# Substitutions in a minibinder against a Bacteroides DUF559 protein

The target, a DUF559 domain-containing protein from unclassified Bacteroides: MNITEVNNNEYTHPAAERLWQMLKDRQVKDLFFFHHCRVGMYTLEFYCPAVYLAVELYNETDSSDIPDAEREEYLEDCYGIRIIRFGRQEVLDEPSHVQNEIVRQVEGRMFCEEEPKPHS

The starting 77-residue minibinder: SLRMYIIKALEKFAEVEKTGKPITVKGIVFSLSEDGKDLVATFKGKTMLPMDFLVEIRKAVENNDEELLSALRELFN

Predicted structure:
């Protein structure tokens, strides 16, 4: 599901495209992933609402590309969203590993049945 | 089943995204925003982005809000 592409940078990195091709069309446990999904004041690149799991990319060669703790805290506390991250090169070089890990994370959250704490 | 309400709502959003046409289910209107850039759901005059609507689903389940729950059950039809 592609809910609105917010394109402030006119270029999409090949790793992001490759990752979307892994997630689109309910390929992961028959669950929808959103692409460029607005959640409160933030946008998630890839998000599965059924299990409250977001997937993000980081640039391994950019030491300033680190998790934003305020953003992660907001998403966790207000929406119950957990973020997992993969390197851009990791996605390109080891796509099967990345896909298998995402499936494991989704499956784990499906069987946990504990609802995240959404904002109130 | 909160997860199943979420899944069914997402199916309606996906259908709107594919067709561009609004879908109404017992007072819930799934549609594109006026500028066409966002999917939205409208219930009782309140228009929400999809994630905010999913929060309203959770609240309805927790609070036994029959007005929204009765509409949500129609998603299974």
């Amino acid at each position: 599901m592609n809910i609105t592409e917010v394109n402030n940078n006119e270029y999409t990195h090949p790793a992001a495209e490759r990752l979307w091709q892994m997630l689109k069309d309910r390929q992961v446990k028959d669950l929808f992933f959103f692409h460029h999904c607005r959640v409160g004041m933030y946008t998630l690149e890839f998000y599965c609402p059924a299990v409250y799991l977001a997937v993000e990319l980081y640039n391994e060669t950019d030491s300033s590309d680190i998790p934003d703790a305020e953003r992660e805290e907001y998403l966790e506390d207000c929406y119950g969203i957990r973020i997992i991250r993969f390197g851009r090169q990791e996605v390109l070089d080891e796509p099967s590993h990345v896909q298998n890990e995402i499936v494991r994370q989704v499956e784990g959250r499906m069987f946990c049945e504990e609802e995240p704490k959404p904002h109130s | 089943s909160l997860r199943m309400y979420i899944i069914k709502a997402l199916e309606k959003f996906a259908e709107v995204e594919k067709t561009g046409k609004p879908i109404t289910v017992k007072g819930i209107v799934f549609s594109l925003s006026e500028d066409g850039k966002d999917l939205v759901a409208t219930f009782k005059g309140k228009t929400m982005l999809p994630m905010d609507f999913l929060v309203e689903i959770r609240k309805a389940v927790e609070n036994n809000d029959e007005e929204l729950l009765s509409a949500l059950r129609e998603l299974f039809n």

The site includes a largely hydrophobic patch (target L31, F32, F34, Y47, P49 and A50), with M110 and E115 toward the target's C-terminus. The binder meets it mainly through helices 1 and 2. All structures and outcomes here are computed, and none has been verified at the bench.

Each candidate is built on and compared with the incumbent, the best design so far. Substitutions always refer to the binder.

## Helix 1 and its neighbors

R3K should come out far behind the starting design in predicted binding. In helix 1, R3 lies against target M110 and hydrogen-bonds to the backbone of A50 and M110. With lysine, the model cannot place the binder reliably. The charge is preserved, so arginine's reach and forked hydrogen-bonding group are probably what matter.

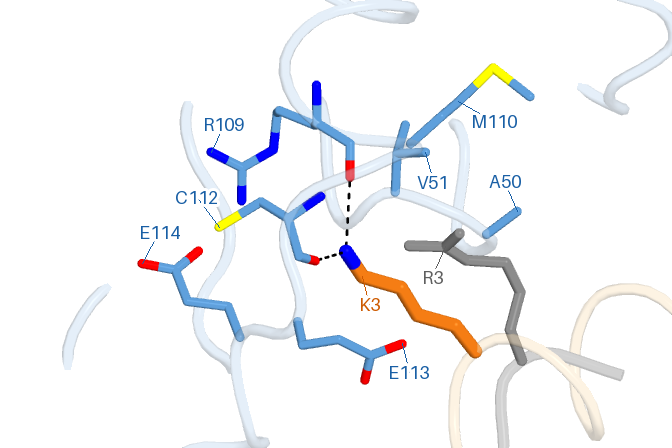
R3K near target A50, R109 and M110, with the old side chain gray, the new one orange and target residues blue. Only one of the repeated predictions is pictured each time, with dashes for its possible hydrogen bonds; a bond that most other predictions lack is treated as absent in the text.

The L10S/M51Q variant is predicted to bind better and becomes the incumbent. In helix 1, serine keeps leucine's contact with target F32 but gives up F34, which binder F13 picks up as the pose shifts. In helix 2, methionine touched target F34, C37, Y47 and P49; glutamine instead meets V39 and Y47, hydrogen-bonding to the latter. That bond plausibly helps, though either substitution could be responsible.

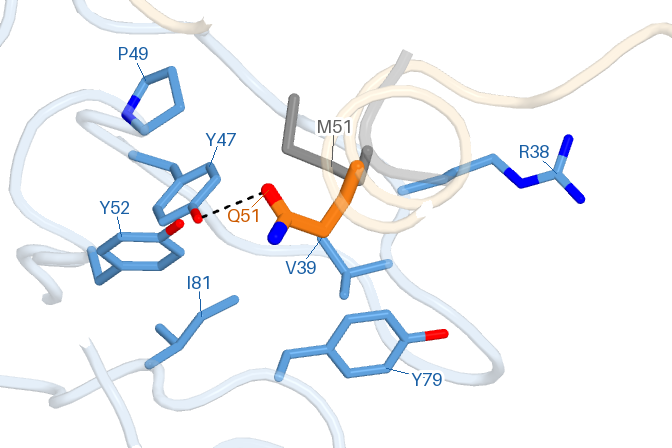
M51Q among target V39, Y47, P49 and Y79.

With S10L/L39I in place, predicted binding falls sharply. Leucine 10 adds target M1, F34 and P49 to serine's F32 contact, while residue 39, in strand 3, moves from target F34 to I3. Despite a new hydrogen bond from binder E17 to the target's N2 backbone, binder F13 loses F34, L49 loses R38, and Q51 loses its bond to Y47. Extra contacts at one position can evidently come at a cost elsewhere.

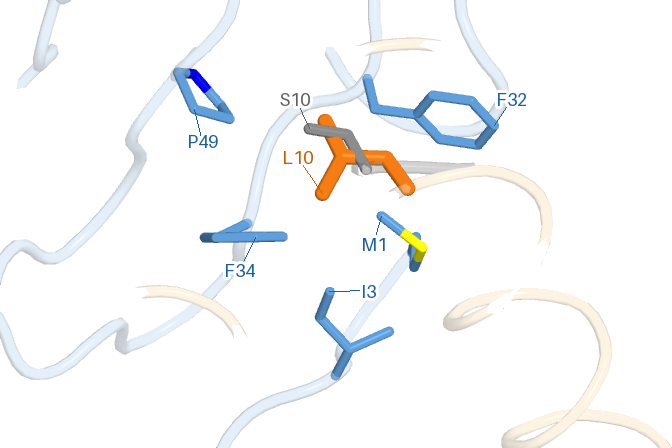
S10L beside target M1, F32, F34 and P49.

Binding after L2P/E62A is expected to be weaker. Proline still touches target E115, as leucine did at the start of helix 1. Residue 62, in helix 2, has no lasting contact either way, and binder R58 gains one with target Y52. These contacts don't explain the loss.

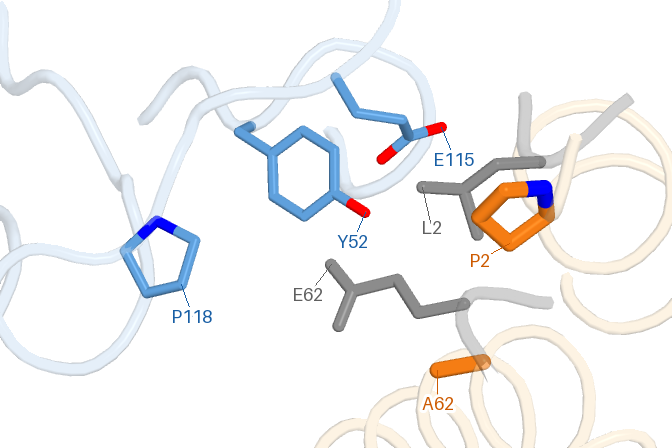
L2P/E62A with target Y52, E115 and P118.

The predicted change for L2H/I6Y is a large decrease. Binder L2 rested against target E115, and I6, also in helix 1, against P49 and Y52; the variant has no trustworthy placement. Tyrosine may be too bulky there, but the histidine could also be at fault.

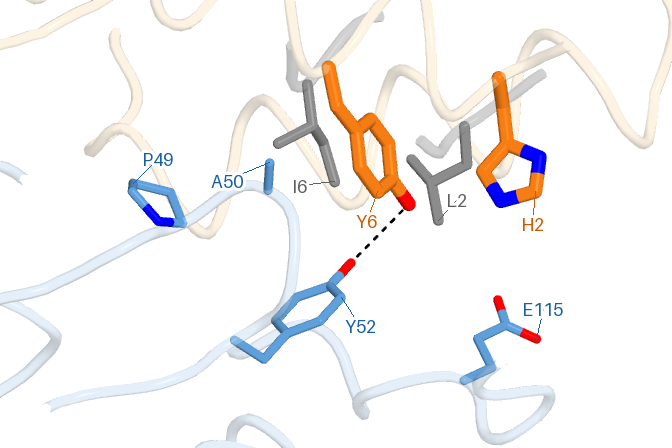
L2H/I6Y near target P49, A50, Y52 and E115.

## Where the two helices meet the target

I read S10K/Q51M as a major predicted loss. Serine touched target F32, and glutamine met V39 and Y47, but now no dependable complex emerges. Methionine cannot make glutamine's bond to Y47, and lysine brings a long, charged chain to a hydrophobic surface. Either might hurt.

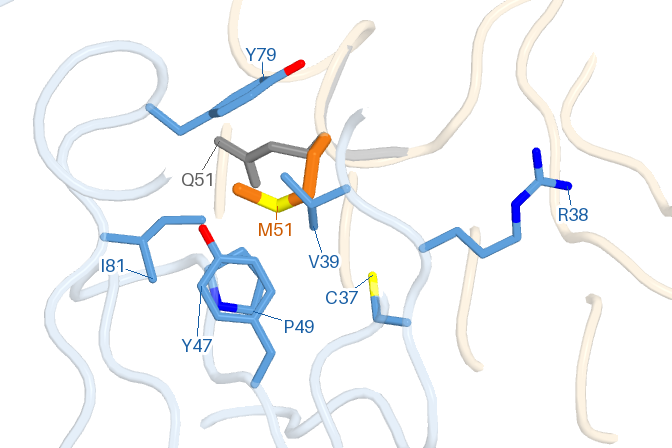
Q51M overlaid on the earlier design's pose, near target V39, Y47 and Y79.

S10R/L54A should also finish far behind the incumbent in modelled binding. The binder's position becomes uncertain, where previously S10 met target F32 and L54, in helix 2, covered P49. Arginine may crowd the patch, while alanine probably leaves P49 poorly covered.

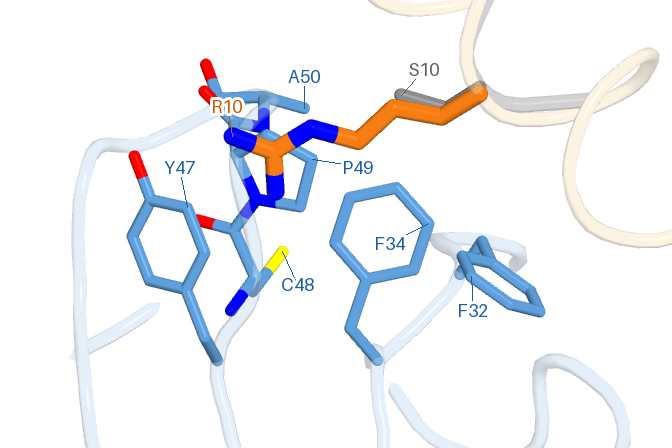
S10R overlaid on the earlier design's pose, beside target F32, F34 and P49.

The F13H/L54G variant is expected to bind much worse, and the model settles on no convincing arrangement. F13, in helix 1, lay against target F34, and L54 against P49. Histidine is a more polar ring, and glycine both removes the side chain and tends to destabilize helices, so there are several suspects.

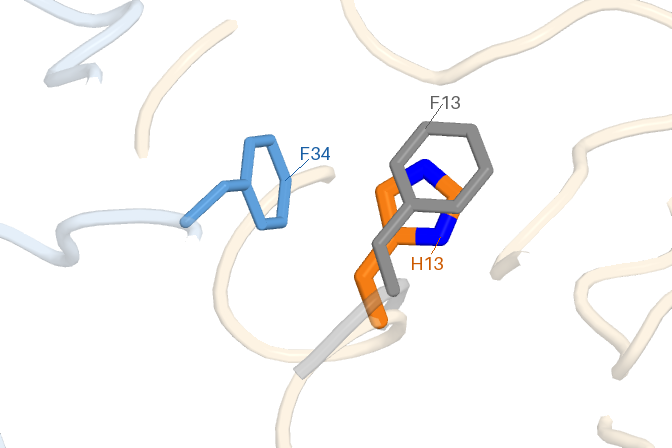
F13H next to target F34.

With R3L/I6A, computed binding drops steeply. Arginine touched target M110 and bonded to the R109 and M110 backbone; isoleucine met P49 and Y52. Both replacements reach only A50, which binder I7 now loses. Leucine's side chain cannot hydrogen-bond, so this fits the idea that position 3 needs arginine's polar end, though I6A may contribute.

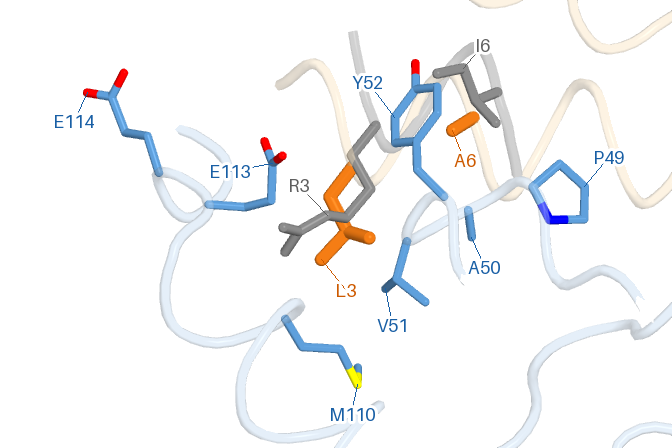
R3L/I6A near target P49, A50, Y52 and M110.

## Helix 2 and the surrounding positions

Binding after D52P/E62R is predicted to be greatly reduced. Neither helix 2 position holds a steady target contact before or after, yet binder Q51 loses its hydrogen bond to target Y47. A proline next door could distort the helix and misalign Q51, although the charge reversal at 62 cannot be excluded.

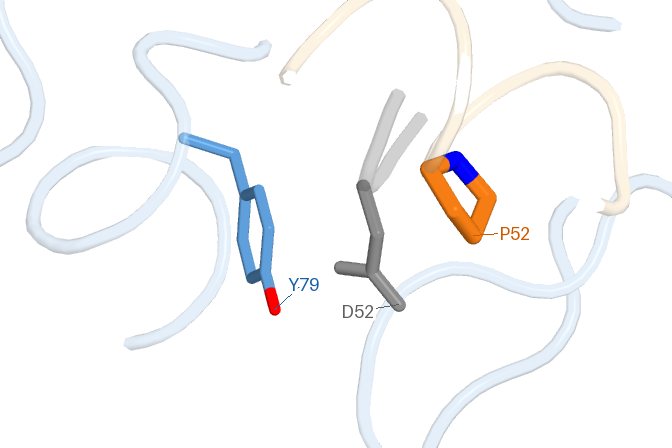
D52P near target Y79.

For L54Y/R73K, the forecast is a large increase in binding, making it the new incumbent. Tyrosine contacts target P49 just as leucine did, and residue 73, in helix 3, stays off the interface. Aromatic rings often stack well on proline, so I suspect the tyrosine, but neither substitution is tried alone.

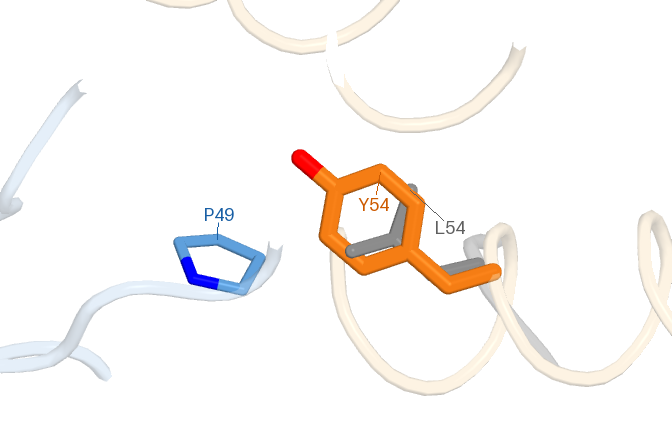
L54Y against target P49.

As I see the prediction, I7T/L49M is a heavy loss. In helix 1, isoleucine touched target L31 and A50, whereas threonine meets R26 and F32. In strand 4, methionine drops leucine's contact with target R38. Binder R3 also loses its bond to the A50 backbone, D52 its bond to Y79, and Q51 its contact with I81, while K8 approaches the like-charged target R26. The binder appears to sit differently, perhaps for lack of hydrophobic support.

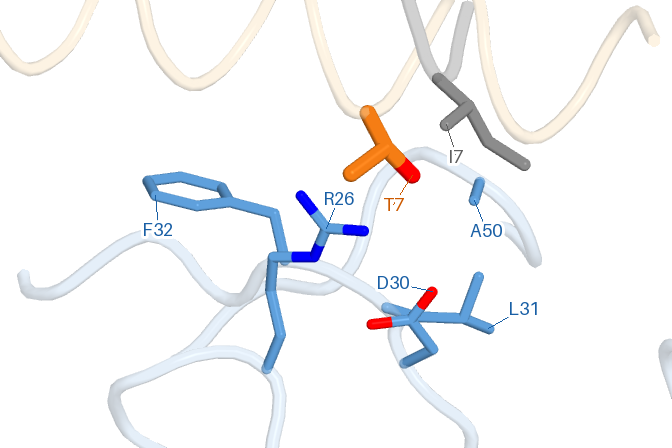
I7T near target R26, L31, F32 and A50.

I6V is expected to land far behind the incumbent. Isoleucine reaches target P49 and Y52, but valine, one carbon smaller, reaches only P49. Together with the tyrosine and alanine candidates, this suggests a narrow size requirement.

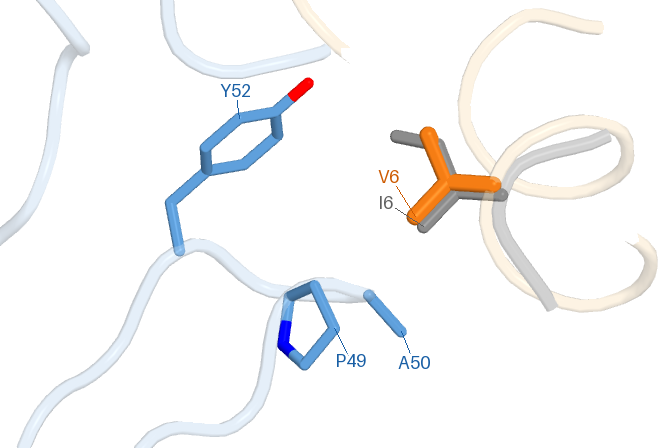
I6V beside target P49, A50 and Y52.

## Around target F32 and F34

The P50M variant is predicted to bind better and takes over as incumbent. In the preceding design, this helix 2 proline has no consistent target contact, while methionine reaches target F34. Nothing else changes in the sequence, so the gain belongs to this substitution, likely because a flexible hydrophobic chain fits against the ring.

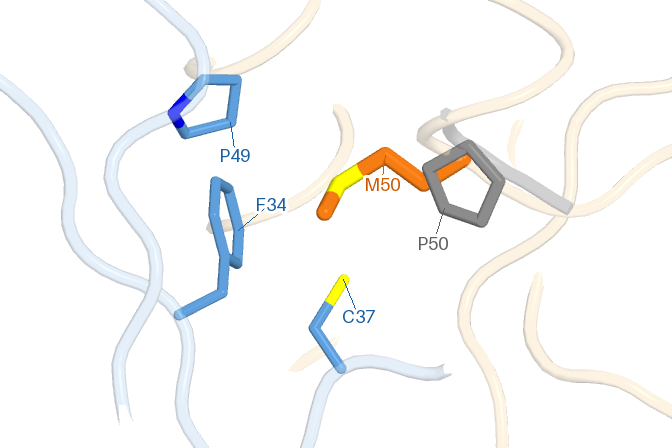
P50M near target F34, C37 and P49.

With S10L/Q51M restoring both original residues, predicted binding falls a long way. In the incumbent, S10 touches target F32 and F34, and Q51 sits among V39, Y47, Y79 and I81, bonded to Y47. The reverted binder cannot be positioned with any assurance. The later design seems to rely on at least one of these two residues.

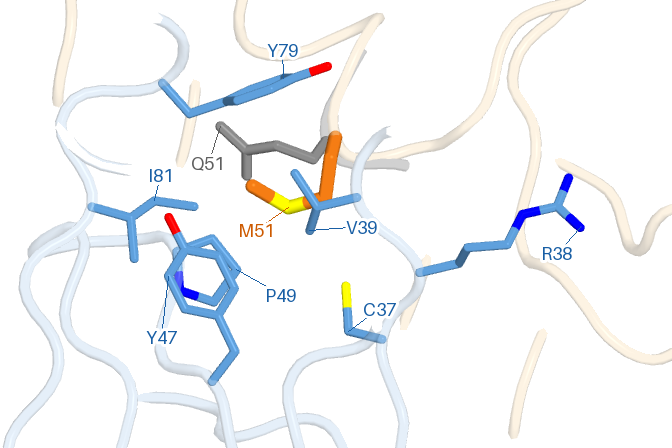
Q51M among target V39, Y47, Y79 and I81.

Binding after L39F is predicted to be essentially unchanged, so leucine stays. Both side chains touch target F34, and the aromatic ring brings no apparent advantage.

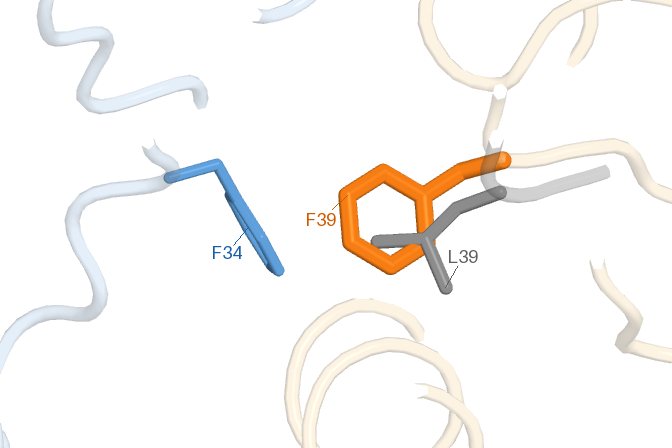
L39F beside target F34.

The expected change in binding for A14S is about nil, and alanine is kept. In helix 1, alanine touches target F32 and F34, while serine retains only F32. This particular F34 contact seems dispensable, perhaps because several other binder residues meet that ring.

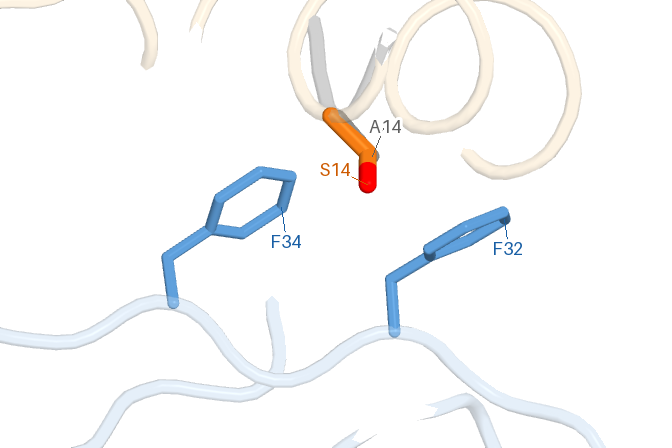
A14S near target F32 and F34.

## What this target wants

The best design overall carries L10S/P50M/M51Q/L54Y/R73K. It is predicted to bind far better than the starting design, with a confidently modelled interface.

Its sequence: SLRMYIIKASEKFAEVEKTGKPITVKGIVFSLSEDGKDLVATFKGKTMLMQDFYVEIRKAVENNDEELLSALKELFN

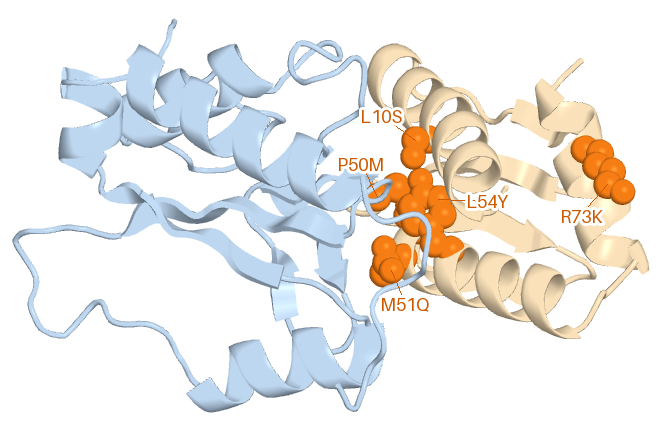
The final complex, with the target pale blue, the binder pale orange and side chains that differ from the start as orange spheres.

The predictions favor arginine at binder position 3, which in the final model hydrogen-bonds to the backbone of target A50, R109, M110 and C112. They favor isoleucine at 6, against target P49, and methionine at 50, against F34. Single substitutions support all three choices.

The remaining preferences come from paired substitutions and are less certain. Position 10 seems to want a small residue beside target F32 and F34, position 51 a glutamine bonded to Y47, and position 54 a large side chain over P49, with tyrosine the best tried. Hydrophobic I7, F13 and L49 look worth keeping for target L31/A50, F34 and R38, respectively. So does D52, which bonds to target Y79. Binder D38 also forms a salt bridge with target R38, though it is never varied.

Binder positions 14 and 39 tolerate serine and phenylalanine, respectively. The predictions argue against long side chains at 10, small ones at 54 and proline at 52, and against even conservative swaps at 3 and 6.